# Antibody variants against the F subunit of a vacuolar-type ATPase

The target was the F subunit of a vacuolar H+-transporting two-sector ATPase from Synergistota, although the sequence used may represent only one domain of the protein. The site faced by the antibody was a largely helical surface on which exposed leucines lay among charged and polar side chains.

Target sequence: MSSNVHKLRMAAVGDYESILPFQAVGAEPFFLSEGEQDKLRNLLLKFAREGYAVVFLLDTIFQEGKDLVAEINENYAVSIIPIPGVKGSTGVGVEAIRKSVEKAVGMDIFAVR

Starting antibody Fv: VH: QVQLQESGPGLVKPSETLSLTCTVSGFSVTEQNLHWVRQAPGKGLEWLGVIDPKGNTKYNTPFTSRLTISVDTSKNQFSLKLSSVTAADTAVYYCAREFSWYFDHWGQGTLVTVSS VL: EIVLTQSPDFQSVTPKEKVTITCRASQSVEFVVHWYQQKPDQSPKLLIKHAFMLASGIPSRFSGSGSGTDFTLTINSLEAEDAATYYCQQNVKGRNTFGQGTKLEIK

Here is the predicted structure of the unmutated complex.
């Protein structure tokens, strides 16, 4: 079923509730709060070096690391994508998230579910 | 383009305060962390401290009692003051901009000599 | 305080040779090691960022590797213009330190 997906490493970074849907589609969870910039830097560099395909990063944390995110997205294959928090959306809809994941991994992994 | 330039007196007497200014252009002092680094003649690089866009500072441990870093947003400058200097403080002083936790731009450096 | 120890302090090198410079941290710095080149009477110049990323405009003969405590700068085919002093730098929790430097000279 998901055999092609098991070769595509995905990560989700943020609070438990906000990343839970992405865990359900096979993203590795990384719990991180705002202001933990050393941990954020180390996680993003890990994802770039280890060849992750997609990183779903809570939008408020994404803004804290935007310079490094831009460097990684420009120079590495990994795609770091902002996601909304469950408590407050910054204008990203579920369908936009689904389309972004589909584009990044080259398939609609949500269609199986 | 992004430029940083150090300025200040090249000679400071012992026990007095060394005072330097870094003038930046191509970006605002409110956008990035800004650092002072020095290099004694024939020696390696020594980090002195940083000021962030909000004005918070962090200093290298040996300098915490003598060093003040401050920013003047109206002039797009940040400054270093090092009190109670001795000959050991003779060095080339650099200002530098941090981007993504590394120093992407450096000033040309200014030599400060501490001598009677 | 995190101490960075470079090796060697000095090396005299023949053009076209592969050169390896090491930087060892007294405690883990993960990927927060950056490499700079400094020529006489010049400001330092960024070569490698985040242990392994080549900085913009830097020739591909330069590379970096390592994580944790042990880091390496490699020059795969040394050119005469690479004669300089090289420094590693770490930035853990906003506190910076530099290695003591490695001076490369051309034979």
């Amino acid at each position: 079923m998901s055999s092609n997906v098991h070769k595509l490493r995905m990560a989700a970074v943020g609070d438990y509730e906000s990343i839970l849907p992405f865990q359900a589609v096979g993203a590795e969870p990384f719990f991180l709060s705002e202001g933990e910039q050393d941990k954020l830097r180390n996680l993003l560099l890990k994802f770039a070096r280890e060849g992750y395909a997609v990183v779903f990063l809570l939008d408020t944390i994404f803004q804290e690391g935007k310079d490094l995110v831009a460097e990684i997205n420009e120079n590495y294959a990994v795609s770091i994508i902002p996601i909304p928090g469950v408590k407050g959306s910054t204008g990203v809809g579920v369908e936009a998230i689904r389309k972004s994941v589909e584009k990044a991994v080259g398939m609609d992994i949500f269609a199986v579910r | 383009q992004v430029q940083l330039q150090e300025s200040g007196p090249g000679l400071v007497k012992p026990s007095e305060t060394l005072s330097l200014t870094c003038t930046v252009s191509g970006f605002s002092v409110t956008e990035q962390n800004l650092h002072w680094v020095r290099q004694a003649p024939g020696k390696g690089l020594e980090w002195l401290g940083v000021i962030d866009p909000k004005g918070n500072t962090k200093y290298n441990t040996p300098f915490t009692s003598r060093l003040t870093i401050s920013v003047d947003t109206s002039k797009n400058q940040f400054s270093l003051k090092l009190s109670s200097v001795t000959a050991a403080d003779t060095a080339v002083y650099y200002c530098a901009r941090e981007f993504s936790w590394y120093f992407d731009h450096w000033g040309q450096g200014t030599l400060v000599t501490v001598s009677s | 305080e995190i101490v960075l120890t470079q090796s060697p302090d000095f090396q005299s090198v023949t053009p076209k040779e592969k050169v390896t410079i090491t930087c060892r941290a007294s405690q883990s710095v993960e990927f927060v090691v950056h490499w700079y080149q400094q020529k006489p009477d010049q400001s330092p110049k960024l070569l490698i960022k985040h242990a392994f990323m080549l900085a913009s405009g830097i020739p591909s003969r330069f590379s970096g590797s390592g994580s944790g405590t042990d880091f390496t700068l490699t020059i795969n085919s040394l050119e005469a213009e690479d004669a300089a002093t090289y420094y590693c730098q770490q930035n853990v929790k906003g506190r910076n330190t530099f290695g003591q430097g490695t001076k490369l000279e051309i034979k």

Nothing was measured in the laboratory: structures were predicted, and each effect was judged from the model's rating of the interface. Antibody residues carry the prefix H: for the heavy chain or L: for the light chain and are numbered sequentially along each chain, not by an antibody scheme. Residues without a prefix belong to the target.

One helical stretch of the site supplied Gln37, Asp38, Arg41, Asn42, Leu45, Lys46 and Arg49. Another supplied Asp67, Leu68, Glu71 and Ile72, with Tyr76 in a loop beyond it. In the starting model, CDR-H3 and CDR-L2 each reached across both stretches, while CDR-L1 and CDR-L3 met the first. Each round introduced mutations into the current lead, the highest-ranked design up to that point.

## CDR-L3 and CDR-L2: from Arg41 to Tyr76

Round 1 combined L:N91D and L:K93D in CDR-L3. L:Asn91 had only grazed Arg41, and L:Lys93 had made a backbone hydrogen bond to Asp38. The modelled interface improved, and the double mutant became the current lead.

L:Asp91 formed a salt bridge with Arg41, whereas L:Asp93 placed a negative charge close to the likewise negative Asp38. Elsewhere, L:Ser67 gained a hydrogen bond to Arg49, while H:Tyr102 lost its packing against Glu71 and L:His50 its packing against Leu68. The salt bridge seemed the likelier source of the gain, but this round could not separate the two mutations.

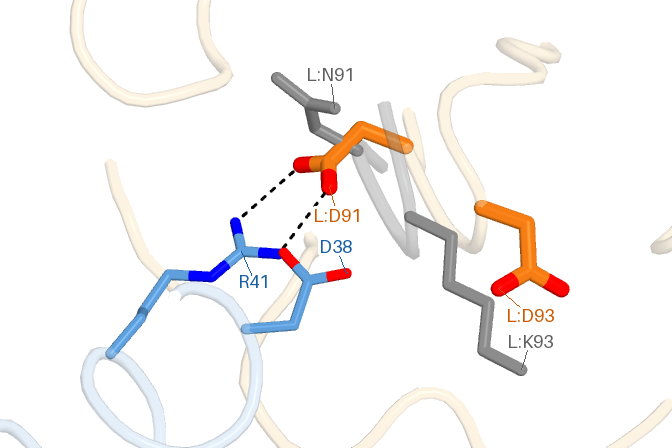
L:N91D and L:K93D are shown with target Asp38 and Arg41, with old side chains in gray, new ones in orange and target residues in blue. Each close-up shows one of several predicted models, with close polar atoms joined by dashes; some don't hold up in repeat predictions, and the text doesn't count them.

Round 2 made L:M53F in CDR-L2, where the methionine had rested against Tyr76. The variant ranked lower and was set aside. Although the phenylalanine touched both Leu45 and Tyr76, neighbouring L:Phe52 lost contact with those same residues, and L:Phe31 came away from Lys46. A rigid ring may have crowded a patch that the flexible methionine could share.

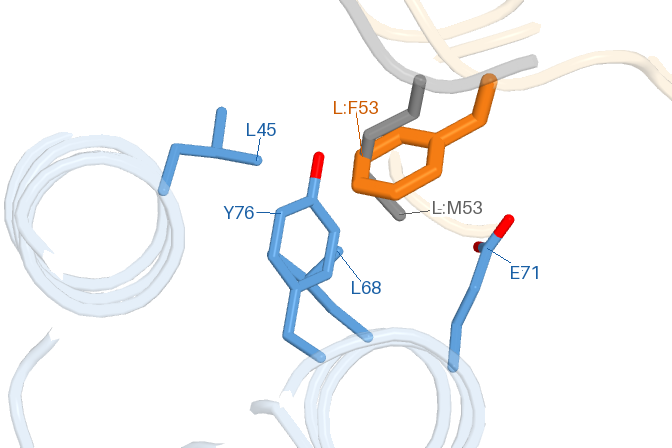
L:M53F is shown with target Leu45, Leu68, Glu71 and Tyr76.

In round 3, L:D91N replaced the aspartate paired with Arg41 by the original asparagine, leaving L:Asp93 in place. The mutation was predicted to be deleterious, so the aspartate stayed. The salt bridge gave way to a marginal contact, and the design fell even though L:Asp93 no longer lay close to Asp38. Because aspartate and asparagine are nearly the same size, the comparison pointed to the charge at L:91 as the useful feature.

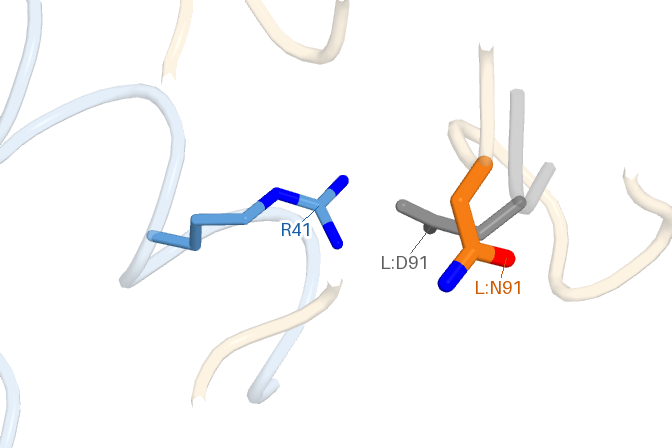
L:D91N is shown beside target Arg41.

## Ring side chains along the helices

Round 4 introduced L:H50M in CDR-L2, replacing a histidine that lay against Leu45. The modelled interface deteriorated sharply, and the current lead was retained. The antibody could not be placed reliably on the target, so there were no new contacts to interpret. Methionine is ordinarily a reasonable partner for leucine, which suggested that the histidine's compact ring or polar nitrogens offered something that hydrophobicity alone did not.

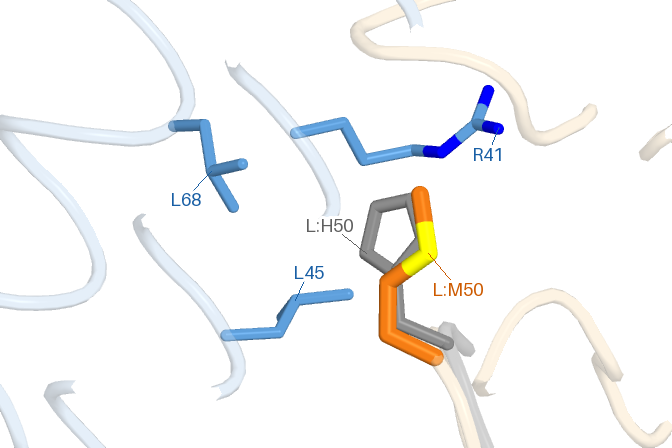
L:H50M is shown with target Arg41, Leu45 and Leu68.

Round 5 moved to CDR-H3 with H:W101Q. The tryptophan had covered Gln37 and Arg41. This variant ranked far lower and was dropped, with no dependable model of the complex. An indole offers a broad, flat surface to long side chains such as arginine, and glutamine probably could not replace that surface despite its ability to form hydrogen bonds.

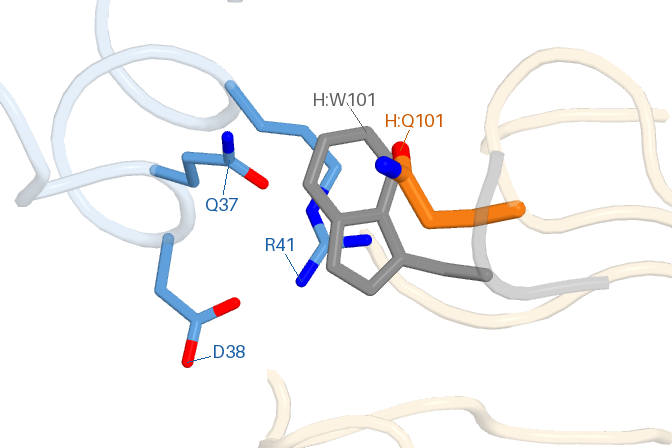
H:W101Q is shown with target Gln37, Asp38 and Arg41.

Round 6 paired H:F99R, at a CDR-H3 phenylalanine touching Asp67, with L:M53Y, at the methionine next to Tyr76. Together they were predicted to be strongly deleterious, and neither was kept. The arrangement of the complex was too uncertain to show whether the arginine reached Asp67. Tyrosine may have caused the crowding suspected for phenylalanine at L:53, but either mutation could have been responsible.

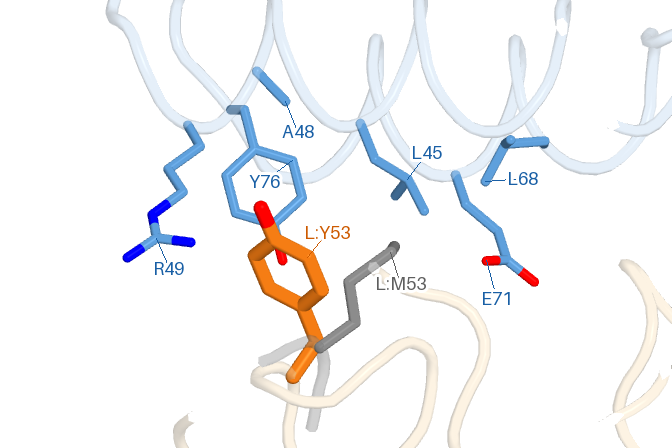
L:M53Y is shown with target Leu45, Ala48, Arg49, Leu68, Glu71 and Tyr76.

Round 7 combined H:S100A with the CDR-L1 mutation L:F31L. In the current lead, H:Ser100 only brushed Asp67, while L:Phe31 spread over Leu45, Lys46 and Arg49. The pair was predicted to be neutral and was not carried forward.

H:Ala100 settled against Asp67 and Leu68. L:Leu31 kept the contact with Leu45 and made a backbone hydrogen bond to Asn42. L:Asp93 also gained a backbone hydrogen bond to Asp38, while L:Ser67 lost its bond to Arg49. Both mutations may have been tolerated, or a gain from one may have offset a loss from the other.

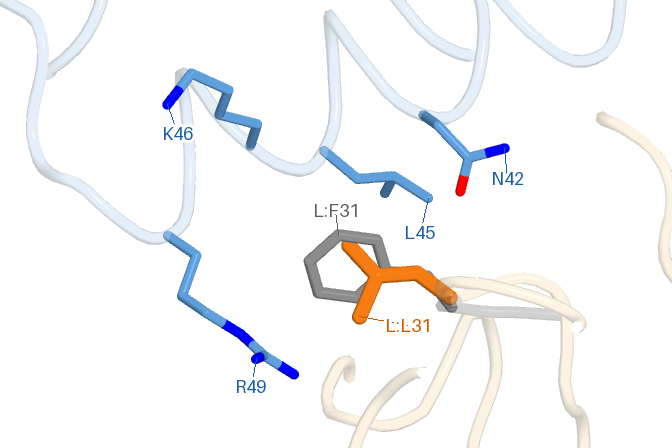
L:F31L is shown with target Asn42, Leu45, Lys46 and Arg49.

Round 8 brought together L:F31H and L:M53Y, altering the ring over Leu45, Lys46 and Arg49 and the methionine beside Tyr76. The variant ranked far below the current lead and was discarded. No trustworthy placement emerged. L:M53Y had now appeared in both this round and round 6, which made it a suspect, but it was never tested alone. A smaller, more polar ring at L:31 might also have covered Leu45 poorly.

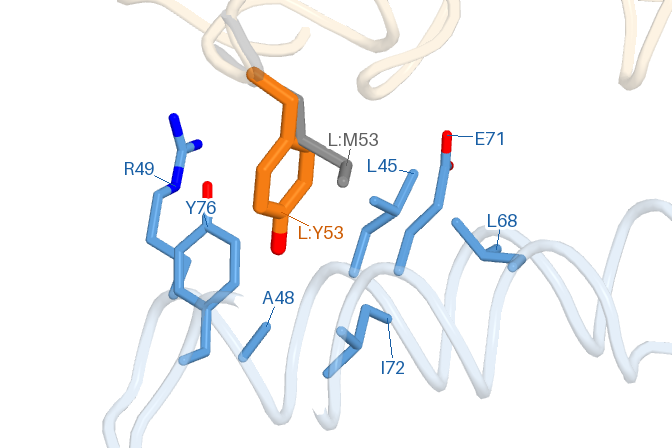
L:M53Y is shown with the variant laid onto the earlier design's pose, among target Leu45, Ala48, Arg49, Leu68, Glu71, Ile72 and Tyr76.

## The light chain around Arg41 and Leu45

Round 9 tested L:F52I with L:D91Y. The CDR-L2 phenylalanine had contacted Leu45, Arg49 and Tyr76, and the aspartate had formed the salt bridge to Arg41. The modelled interface deteriorated, leaving the current lead unchanged.

L:Ile52 reached only Arg49, L:Tyr91 scarcely met Arg41, and L:Ser67 lost its hydrogen bond. New hydrogen bonds from H:Ser100 to Glu71 and the Leu68 backbone did not compensate, nor did packing of H:Tyr102 against Glu71. Reduced coverage and the missing salt bridge were both plausible causes.

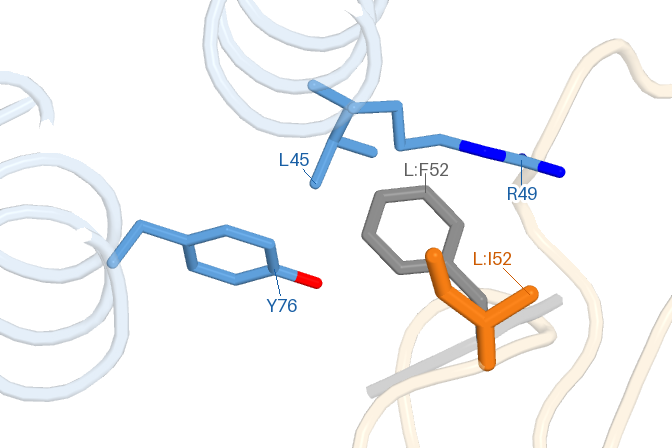
L:F52I is shown with target Leu45, Arg49 and Tyr76.

In round 10, L:V32E changed a CDR-L1 valine lying against Arg41, and L:M53F changed the methionine at Tyr76. The combination was predicted to be highly deleterious and was rejected. Its model was too uncertain for contacts to be read. Since L:M53F alone had cost less, the glutamate probably added to the damage. Its charge complemented Arg41 in principle, but it may have been too long for the space or too close to L:Asp91.

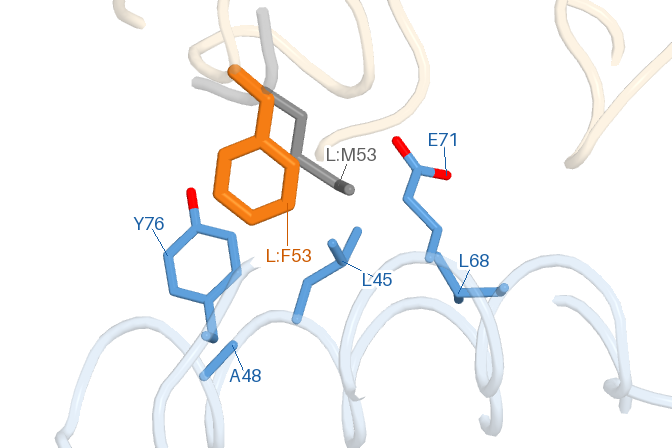
L:M53F is shown with target Leu45, Ala48, Leu68, Glu71 and Tyr76.

Round 11 reversed the charge of the aspartate paired with Arg41 through L:D91R. The design ranked lower and was not adopted. The new arginine put a positive charge near Arg41, and the bond from L:Ser67 to Arg49 disappeared. H:Phe99, H:Ser100 and H:Tyr102 all gained contacts with Glu71, but these apparently did not make up for exchanging attraction for repulsion.

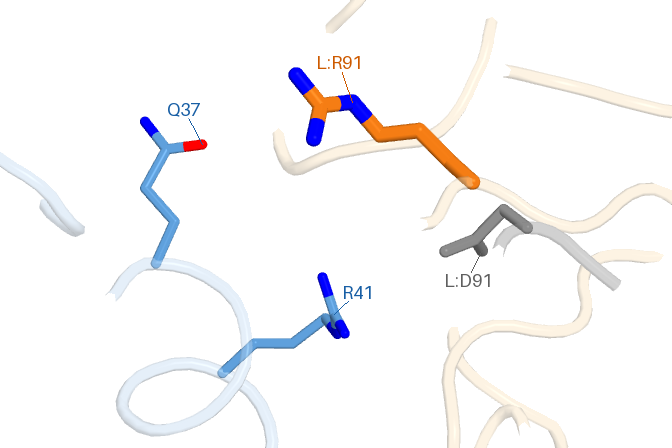
L:D91R is shown with target Gln37 and Arg41.

Round 12 made L:V32S, replacing the valine that rested on Arg41. The modelled interface improved greatly, and this variant became the current lead, with L:Asp91 and L:Asp93 retained.

L:Ser32 formed a hydrogen bond to Arg41, and adjacent L:Phe31 gained a backbone hydrogen bond to Asn42. Valine could offer the arginine only a nonpolar surface, whereas serine supplied a hydroxyl and took up less room, perhaps letting CDR-L1 sit closer to the helix. Read alongside round 10, the result suggested that L:32 suited a small, uncharged polar side chain.

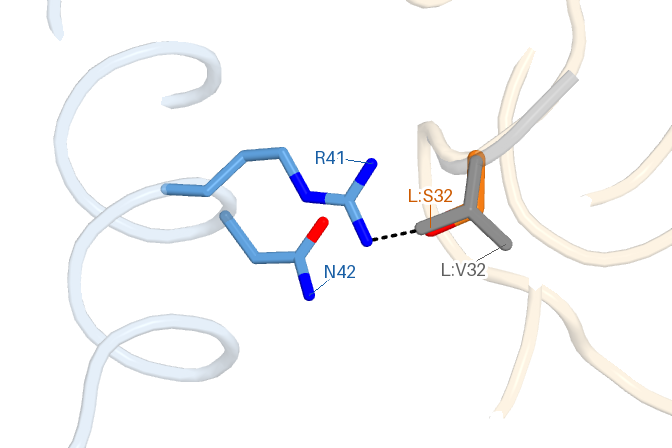
L:V32S is shown with target Arg41 and Asn42.

## Charged partners: Arg41, Arg49 and Glu71

Round 13 applied L:D91Q to the new lead, in which the aspartate still paired with Arg41. The mutation was predicted to be deleterious and was not kept. A backbone hydrogen bond to Arg41 replaced the salt bridge. H:Trp101 lost a hydrogen bond to Asp38 and picked up Leu68, L:Met53 parted from Leu68, and L:Asp93 gained a backbone hydrogen bond to Asp38. A neutral amide seemed unable to stand in for the carboxylate, even with L:Ser32 present.

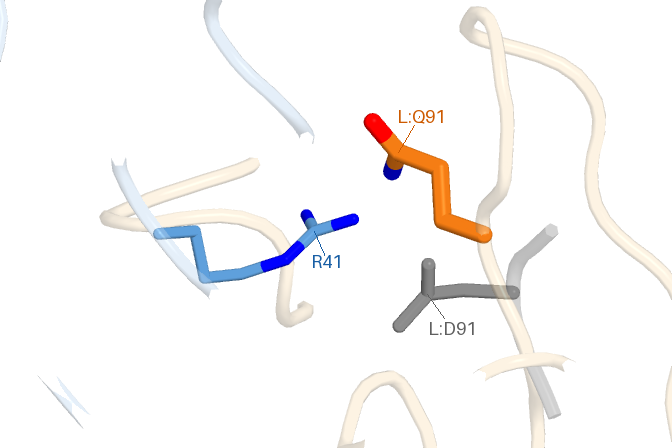
L:D91Q is shown beside target Arg41.

Round 14 combined L:F31V with the framework mutation L:K49R. L:Phe31 had lain along Asn42, Leu45, Lys46 and Arg49, its backbone bonded to Asn42, and L:Lys49 had formed a salt bridge with Glu71. The variant ranked far lower, and the current lead stood.

L:Arg49 preserved the salt bridge and added packing against Glu71, but L:Val31 made only glancing contacts. L:His50 came away from Arg41 and L:Phe52 from Tyr76. H:Trp101 exchanged its bond to Asp38 for contact with Leu68, while H:Ser100 and H:Tyr102 gained hydrogen bonds to Glu71. The short valine looked the more likely cause, especially as the longer leucine had been tolerated in round 7, but neither mutation was isolated.

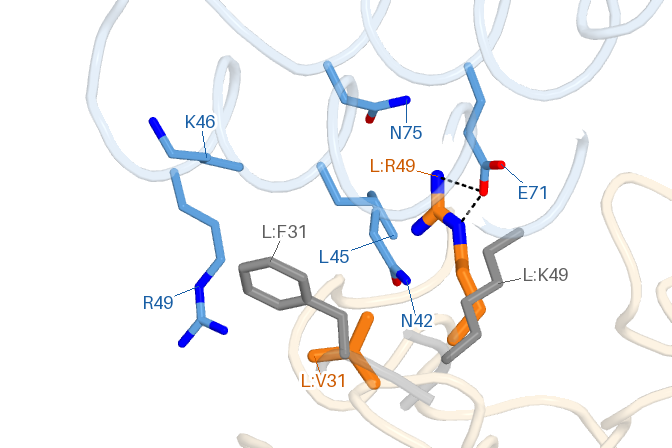
L:F31V and L:K49R are shown with target Asn42, Leu45, Lys46, Arg49, Glu71 and Asn75.

Round 15 repeated L:D91N at the aspartate paired with Arg41, this time in the presence of L:Ser32. The modelled interface deteriorated, and the aspartate was retained. Like glutamine, asparagine left a backbone hydrogen bond in place of the salt bridge, with the same shifts at H:Trp101, L:Met53 and L:Asp93. The agreement with round 3 strengthened the inference that the negative charge mattered.

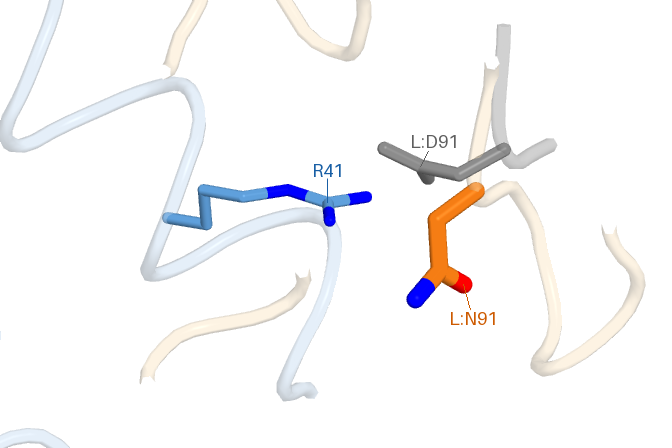
L:D91N is shown next to target Arg41.

## The interface as a whole

The best design overall was the lead from round 12, carrying L:V32S, L:N91D and L:K93D. It ranked far higher than the start, although its interface was predicted with only moderate confidence.

Final antibody Fv: VH: QVQLQESGPGLVKPSETLSLTCTVSGFSVTEQNLHWVRQAPGKGLEWLGVIDPKGNTKYNTPFTSRLTISVDTSKNQFSLKLSSVTAADTAVYYCAREFSWYFDHWGQGTLVTVSS VL: EIVLTQSPDFQSVTPKEKVTITCRASQSVEFSVHWYQQKPDQSPKLLIKHAFMLASGIPSRFSGSGSGTDFTLTINSLEAEDAATYYCQQDVDGRNTFGQGTKLEIK

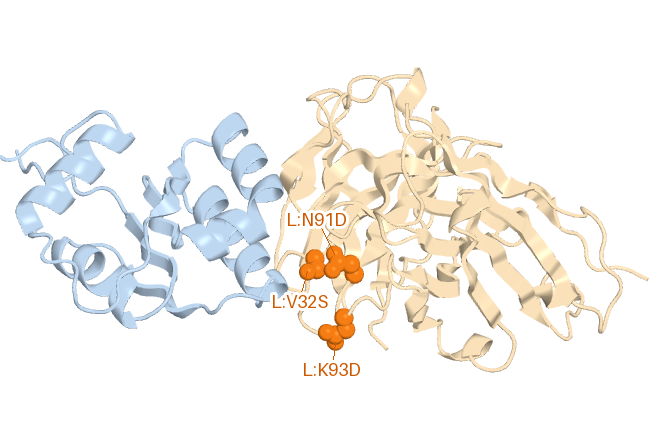
The whole final complex is shown with the target in pale blue, the antibody in pale orange and the side chains that differ from the start as orange spheres.

The predictions favored a binder organized around the target's Arg41, with aspartate at L:91 for a salt bridge, a small hydroxyl side chain at L:32 for a hydrogen bond, and tryptophan at H:101 for broad packing. Histidine was preferred at L:50, against Arg41 and Leu45. Single mutations supported each of these choices, whereas L:Asp93 was carried along without evidence of a benefit of its own.

Around Leu45, Arg49 and Tyr76, the models favored flexible methionine at L:53 and large hydrophobic side chains at L:31 and L:52, although the latter positions were changed only in double mutants. Further polar contacts joined L:Glu30 to Asn42, L:Lys49 to Glu71, and L:Ser67 and the L:Gly66 backbone to Arg49, but their individual importance was not established.

The predictions argued against neutral or positive replacements at L:91, methionine at L:50, glutamine at H:101 and phenylalanine at L:53. With less certainty, they also disfavored tyrosine at L:53, glutamate at L:32, and short or polar side chains at L:31. Extra heavy-chain contacts with Glu71 did not rescue variants that had given up the salt bridge to Arg41 or the packing around Leu45.